Student: The target is a tetratricopeptide repeat protein from Acinetobacter.

Target sequence: ITLVQLDQSEKAVQVYDELISQFKDSKIEEIQGILAKAYFNNGVALGDLDQSEKAVQVYAEFISQFKDSKNEEIQDAITRATKKIARNKL

Starting minibinder: DPAKENLRDAALDMLLFALKNAKDVSKEASEKIYKLIAIIMSYFNDDDDDDDDEEDFVLAVRELGRLMTKHFKGNGEFKKLLAKFDKAIEELQ

Predicted complex (target, then binder):
Amino acid sequence: ITLVQLDQSEKAVQVYDELISQFKDSKIEEIQGILAKAYFNNGVALGDLDQSEKAVQVYAEFISQFKDSKNEEIQDAITRATKKIARNKL
Amino acid sequence: DPAKENLRDAALDMLLFALKNAKDVSKEASEKIYKLIAIIMSYFNDDDDDDDDEEDFVLAVRELGRLMTKHFKGNGEFKKLLAKFDKAIEELQ
């Protein structure tokens, strides 16, 4: 991973953290979709930064918050996040 | 592709500025800014295999810039960020 990609991942994490902070208590469905994507992609960006502990925490928070979602895309993302957690705990 | 990386970097800098300063505007404007940021960030997903979204990405960032200009046109940092994004667009074309 290049220095430019590392810098972009750091900036992306900051953006996702702020989106999560702003929207974490919203019950509006459109906002829930945005929040779900922010959680998952934050975990990916943290993984790119080799911050596996934080990535696992973010994925776990994502799963906990959205476990009962009826949105198929969110459930698919939960499955992917679960796999990401399993890989990082080994 | 260096041109696409410069564009993404310029967009991220604008998003970070918008997030840091969104609380200084009306609640209605702030909500619009946050929704635009979320839309723009959806184009940073590495799992997305749709390459024709670049035009929509550029349009979304320009709309954010237009909205931000209403509130920050005299801000020196904001002016630099707009110039950086415009330059990145020129390099892409």
């Amino acid at each position: 991973i290049t220095l430019v990609q590392l810098d972009q991942s750091e900036k992306a994490v900051q953006v996702y953290d702020e989106l999560i902070s702003q929207f974490k208590d919203s019950k509006i469905e459109e906002i829930q979709g945005i929040l779900a994507k922010a959680y998952f992609n934050n975990g990916v960006a943290l993984g790119d930064l080799d911050q596996s502990e934080k990535a696992v925490q973010v994925y776990a928070e994502f799963i906990s918050q959205f476990k009962d979602s009826k949105n198929e895309e969110i459930q698919d993302a939960i499955t992917r996040a679960t796999k990401k957690i399993a890989r990082n705990k080994l | 592709d260096p041109a696409k990386e410069n564009l993404r970097d310029a967009a991220l800098d604008m998003l970070l500025f918008a997030l840091k300063n969104a609380k200084d505007v009306s609640k209605e404007a702030s909500e619009k800014i946050y929704k635009l940021i979320a839309i723009i960030m959806s184009y940073f997903n590495d799992d997305d295999d749709d390459d024709d979204d670049e035009e929509d990405f550029v349009l979304a960032v320009r709309e954010l810039g237009r909205l931000m200009t209403k509130h920050f046109k005299g801000n020196g940092e904001f002016k630099k960020l707009l110039a950086k994004f415009d330059k990145a667009i020129e390099e892409l074309q």

Tutor: All structures and binding outcomes here are computed, and none has been tested by experiment.

Student: What does changing the binder's alanine 38 to methionine do?

Tutor: It scores about level with the starting design, which stays the current lead. Both side chains rest against target Ile34 from helix 2, so the extra length finds no new partner.

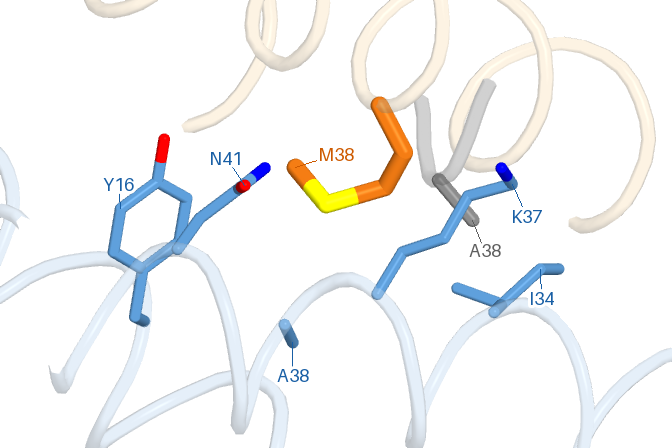
Alanine 38 to methionine near target Ile34 and Lys37, with the old side chain gray, the new one orange and target residues blue. Each close-up shows one of several predicted models, with close polar atoms joined by dashes; a bond that most other predictions lack is treated as absent in the text.

Student: And lysine 35 to leucine, on the same helix?

Tutor: That comes out ahead in the prediction and becomes the current lead. Lysine grazed target Glu30 and Ile31, while leucine brushes target Ile34. A nonpolar residue may suit this patch, but such faint contacts explain little, and binder Glu5 loses a hydrogen bond to target Gln8.

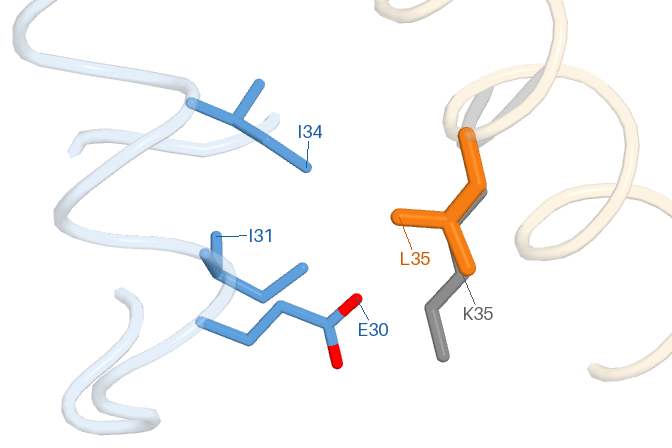
Lysine 35 to leucine, with target Glu30, Ile31 and Ile34.

Student: What about aspartate 9 to tryptophan with leucine 35 to phenylalanine?

Tutor: The variant scores far below the current lead, and cannot be placed reliably on the target. Asp9, in helix 1, formed a salt bridge with target Lys11, despite lying near the like-charged target Asp7. Losing that bridge may matter, but so may the added bulk at either position.

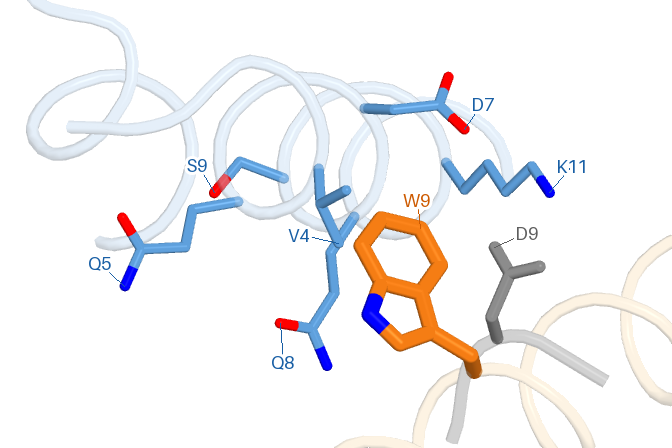
Aspartate 9 to tryptophan, with target Asp7, Gln8 and Lys11.

Student: And aspartate 9 to threonine with isoleucine 37 to arginine?

Tutor: This falls far behind in the prediction, with no dependable binding arrangement. Threonine cannot keep the salt bridge, and arginine puts a charge where helix 2's Ile37 lay against target Leu19. Either could be responsible.

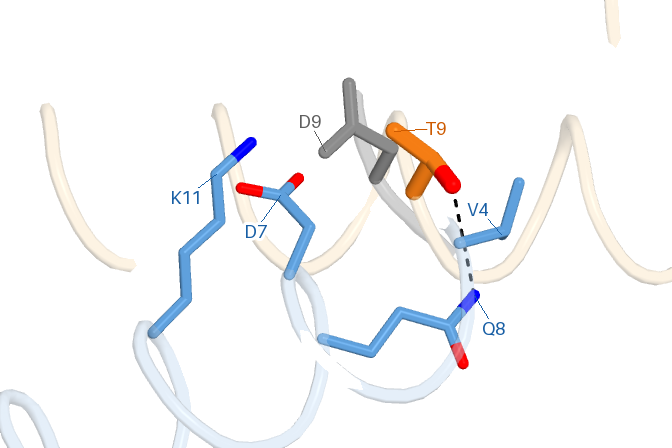
Aspartate 9 to threonine, with target Asp7 and Lys11.

Student: How does lysine 23 to arginine fare, in helix 1?

Tutor: It is expected to be a weaker binder than the current lead. Lysine had no lasting partner, whereas arginine forms a salt bridge with target Glu18. The contacts don't explain the drop, and an added bridge evidently guarantees nothing.

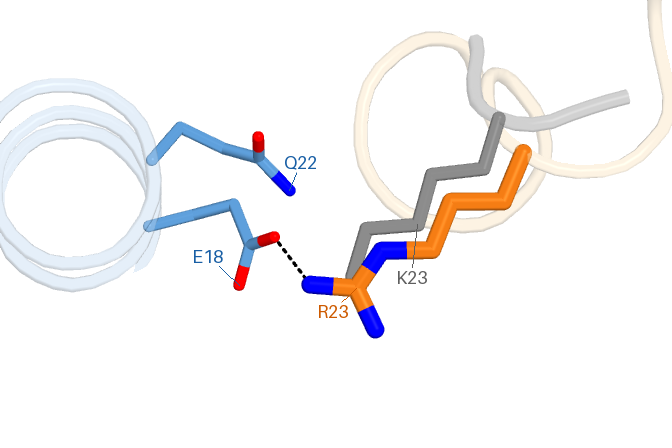
Lysine 23 to arginine, with target Glu18 and Gln22.

Student: What about leucine 12 to threonine?

Tutor: It scores far below the current lead, and its placement becomes uncertain. From helix 1, Leu12 lay against target Gln8 and Lys11. Both have hydrocarbon stretches, which the shorter, more polar threonine probably covers poorly.

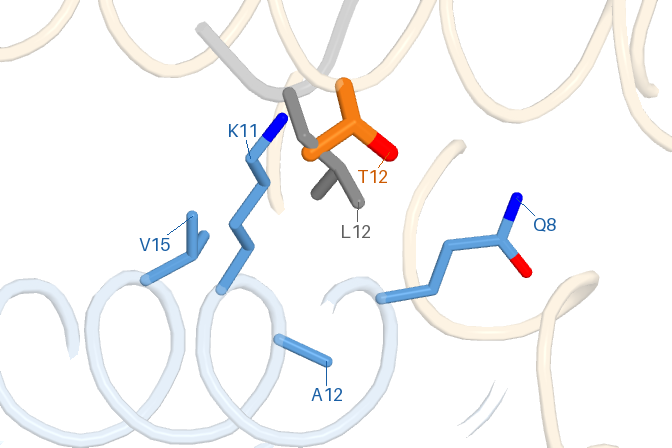
Leucine 12 to threonine, with target Gln8 and Lys11.

Student: And leucine 19 to arginine, further along that helix?

Tutor: Expect a much weaker binder, for which the prediction settles on no trustworthy complex. The binder's Leu19 nestled against target Val15 and Glu18. Arginine could in principle pair with the glutamate, but nonpolar cover for the valine seems more valuable.

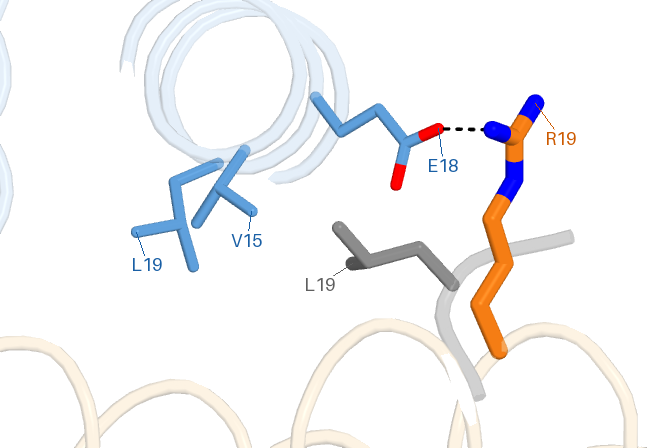
Leucine 19 to arginine, with target Val15, Glu18 and Leu19.

Student: What happens with serine 42 to threonine and phenylalanine 44 to tyrosine?

Tutor: The pair scores above the current lead and takes its place, keeping Leu35. Neither old helix 2 residue had a steady target contact. Now Thr42, with its extra methyl group, meets target Ile34 and Lys37, and Tyr44 skims target Gln8, Ala12 and Tyr16. Binder Leu15 also gains target Val15, and binder Ala38 gains target Phe23. The fit looks closer, though neither mutation can be credited separately.

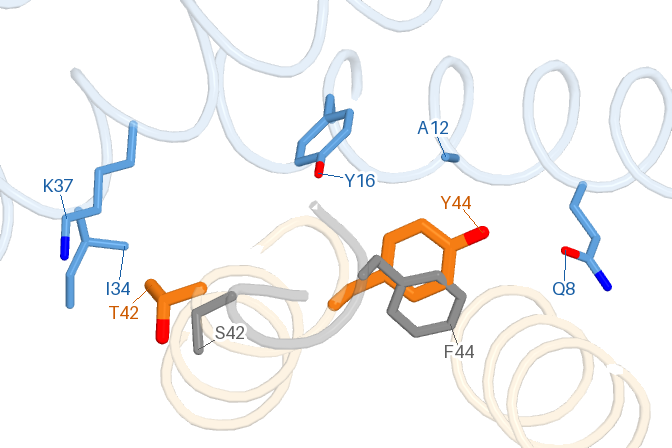
Serine 42 to threonine and phenylalanine 44 to tyrosine, with target Ala12, Tyr16, Ile34 and Lys37.

Student: And leucine 12 to tyrosine with leucine 35 to phenylalanine?

Tutor: That variant comes out far behind in the prediction. Tyr12 keeps target Gln8 and Lys11 and adds Ala12, while Phe35 presses more firmly on target Phe23 and Ile34. However, binder Thr42 loses target Ile34 and Lys37. One or both rings may disturb the seating of helix 2.

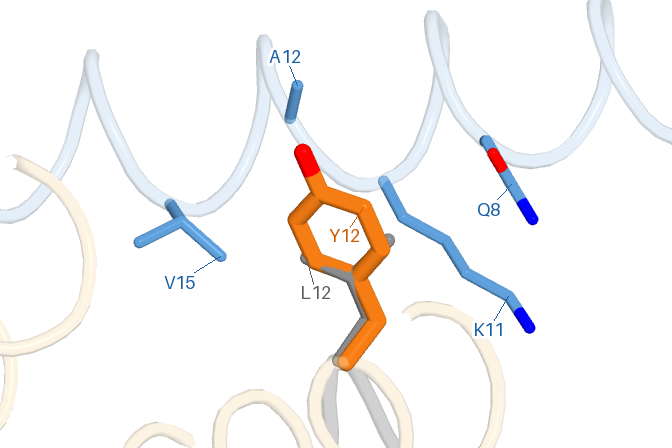
Leucine 12 to tyrosine, with target Gln8, Lys11 and Ala12.

Student: What about glutamate 5 to alanine with leucine 15 to tyrosine, both in helix 1?

Tutor: Predicted binding is much weaker than for the current lead. Ala5 keeps the backbone hydrogen bond to target Gln8, but Tyr15 only grazes target Val15, which leucine sat snugly against. New contacts elsewhere, including binder Arg8 with target Gln8, don't compensate. The ring may fit poorly, though the mutations aren't separated.

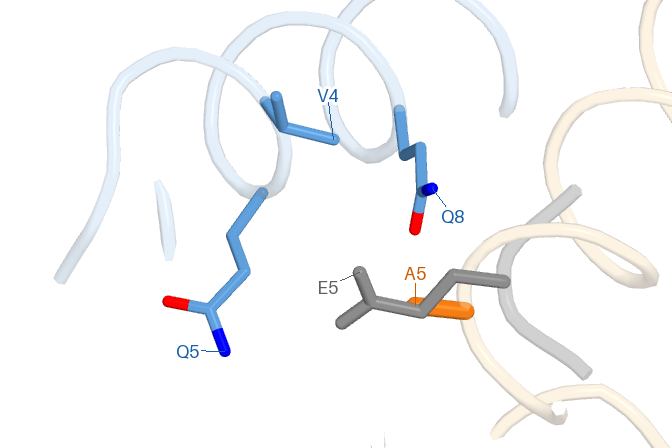
Glutamate 5 to alanine, with target Val4, Gln5 and Gln8.

Student: And tyrosine 44 to aspartate?

Tutor: It scores far below the current lead, with no convincing docked position. Tyr44 touched target Gln8, Ala12 and Tyr16 only lightly, yet a short, charged replacement is costly. The ring may shelter the interface edge or support the binder's fold.

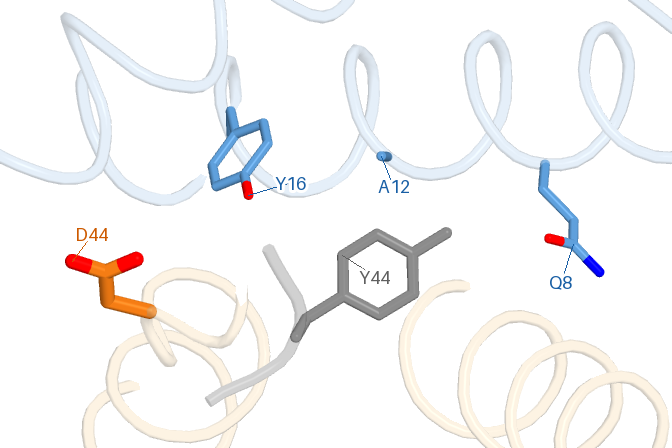
Tyrosine 44 to aspartate, laid onto the earlier pose, with target Gln8, Ala12 and Tyr16.

Student: What does asparagine 45 to threonine do, in the loop after helix 2?

Tutor: It comes out behind in the prediction. Asparagine rested against target Asn41, which threonine hardly reaches. Binder Leu15, Ala38 and Thr42 also lose their respective contacts with target Val15, Phe23 and Ile34. Threonine's branching near the backbone may constrain the loop awkwardly.

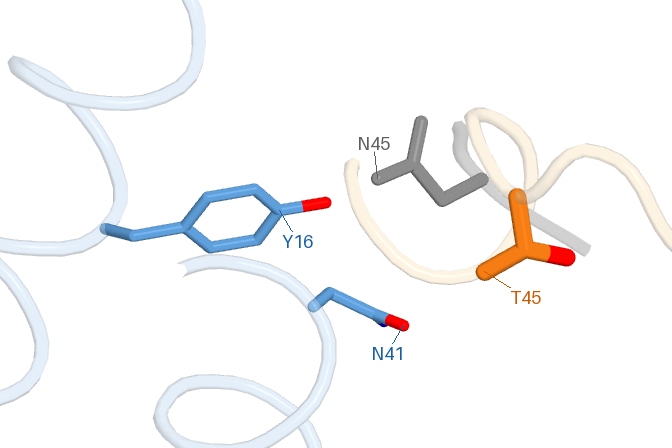
Asparagine 45 to threonine, with target Tyr16 and Asn41.

Student: And aspartate 13 to arginine with tyrosine 34 to serine?

Tutor: This is expected to be a far weaker binder. In helix 1, Asp13's salt bridge to target Lys11 gives way to neighboring positive charges. In helix 2, Tyr34 lay against target Gln22, whereas serine hydrogen-bonds to it and touches target Phe23. Binder Leu15 and Ala38 lose contacts too. Repulsion is a plausible cause, but so is losing the ring.

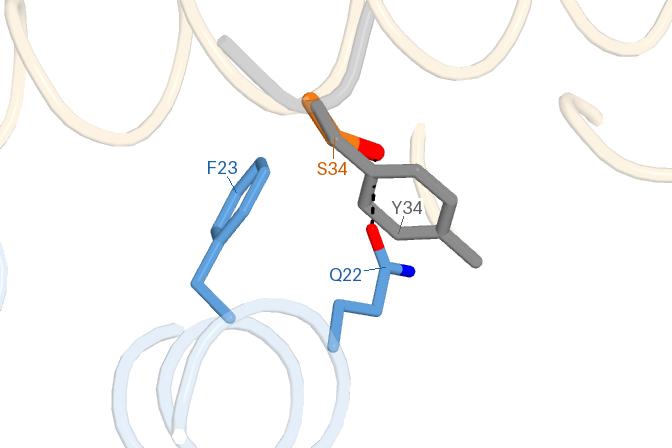
Tyrosine 34 to serine, with target Gln22 and Phe23.

Student: How about alanine 38 to arginine?

Tutor: It lands far below the current lead. Alanine sat against target Leu19 and Phe23, while arginine meets target Ile34 and the binder shifts. Some contacts form, but binder Leu16 loses target Lys11 and binder Met41 loses target Ala12. Since methionine was tolerated in the starting design, charge in this nonpolar patch may matter more than length.

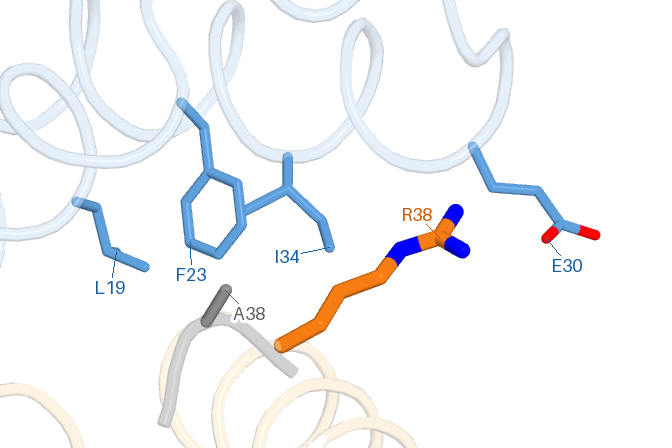
Alanine 38 to arginine, with target Leu19, Phe23 and Ile34.

Student: And asparagine 45 to glycine?

Tutor: The prediction is about even, so the current lead stays. Glycine only brushes target Tyr16 and Asn41, while binder Tyr44 settles against target Ala12. The asparagine side chain seems dispensable, which fits the idea that threonine's shape was the trouble.

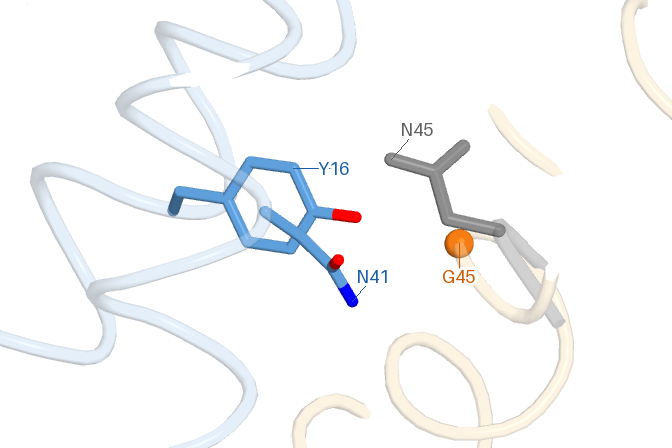
Asparagine 45 to glycine, with target Tyr16 and Asn41.

Student: What about alanine 38 to glycine?

Tutor: It comes out ahead in the prediction and becomes the current lead. Alanine's contacts with target Leu19 and Phe23 give way to light touches on target Leu19 and Ile34. Removing the methyl might ease the approach of helix 2, but methionine's earlier tolerance argues against simple crowding, so the reason is unclear.

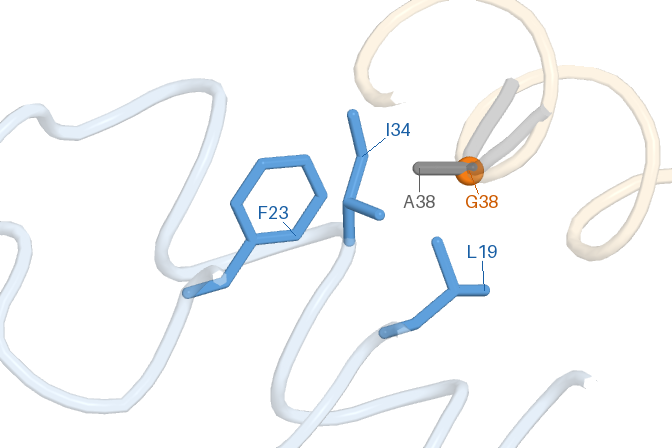
Alanine 38 to glycine, with target Leu19, Phe23 and Ile34.

Student: And leucine 36 to glutamate, in the same helix?

Tutor: It scores roughly the same as the current lead and isn't kept. Neither residue has a steady target contact, which probably explains why the charge is tolerated.

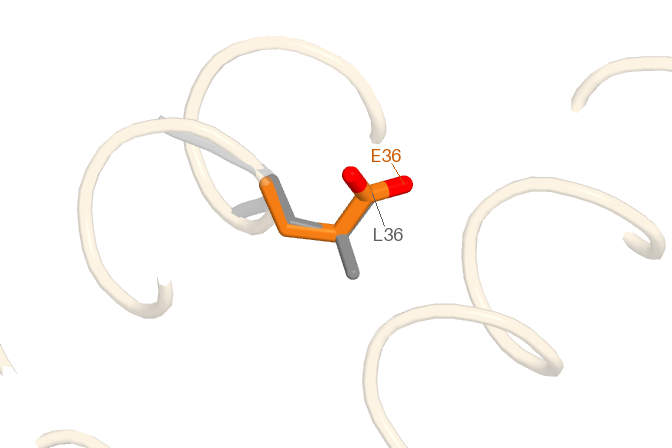
Leucine 36 to glutamate, with no target residue close enough to draw.

Student: What does methionine 41 to alanine do?

Tutor: Predicted binding becomes much weaker. From helix 2, Met41 spread across target Ala12, Val15, Tyr16 and Leu19. Alanine retains only Tyr16, with a backbone hydrogen bond to it. That probably leaves a hollow in the nonpolar center of the interface.

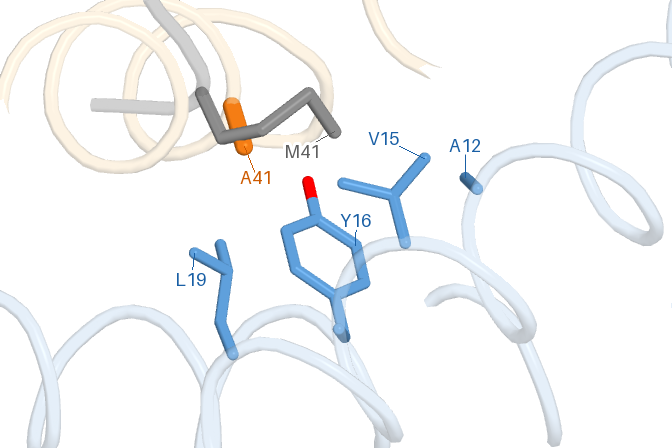
Methionine 41 to alanine, with target Ala12, Val15, Tyr16 and Leu19.

Student: And phenylalanine 85 to valine, in helix 4?

Tutor: The prediction hardly moves, and the current lead stands. Neither side chain engages the target, so the interface presumably feels little difference.

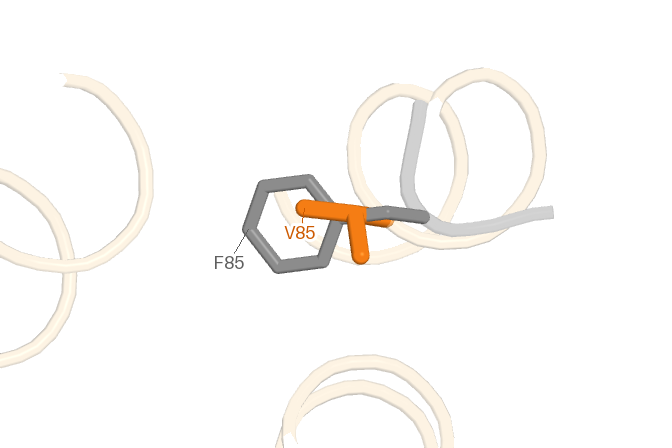
Phenylalanine 85 to valine, with no target residue close enough to draw.

Student: Which design is best overall?

Tutor: The one combining lysine 35 to leucine, serine 42 to threonine, phenylalanine 44 to tyrosine and alanine 38 to glycine. It scores far above the starting design, and its interface is predicted with confidence.

Final sequence: DPAKENLRDAALDMLLFALKNAKDVSKEASEKIYLLIGIIMTYYNDDDDDDDDEEDFVLAVRELGRLMTKHFKGNGEFKKLLAKFDKAIEELQ

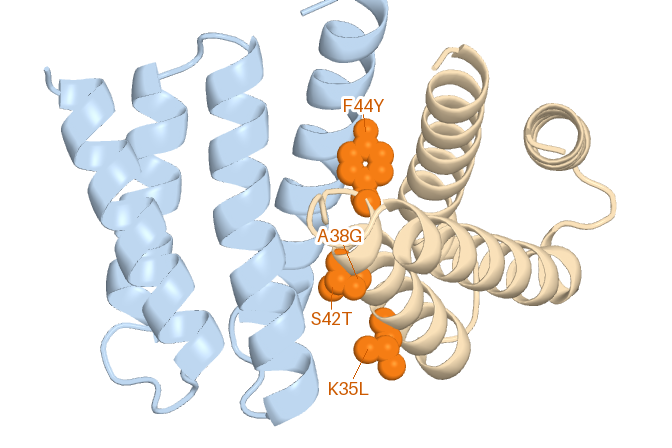
The final complex, with the target pale blue, the binder pale orange and side chains that differ from the start as orange spheres.

Student: So what does this target want from a binder?

Tutor: The predictions favor nonpolar cover for the target's helical surface around Ala12, Val15, Tyr16 and Leu19. The binder supplies it through leucines at 15, 16 and 19, Ile37 and the long, flexible Met41, while its Leu12 covers target Gln8 and Lys11. The single mutations at binder positions 12, 19 and 41 make the clearest case for keeping well-fitted hydrophobic side chains.

Around that center, they favor leucine at binder position 35, glycine at 38, and Thr42 together with Tyr44. Acidic residues at 9 and 13 pair with target Lys11, and Tyr34 covers target Gln22 and Phe23, although these were only changed alongside other mutations.

They disfavor charge at binder positions 19, 38 and 44, shrinking Leu12 or Met41, threonine at 45 and arginine at 23. Variants that replace interface leucines with aromatic rings also fare poorly, always as paired mutations, even when the rings add contacts.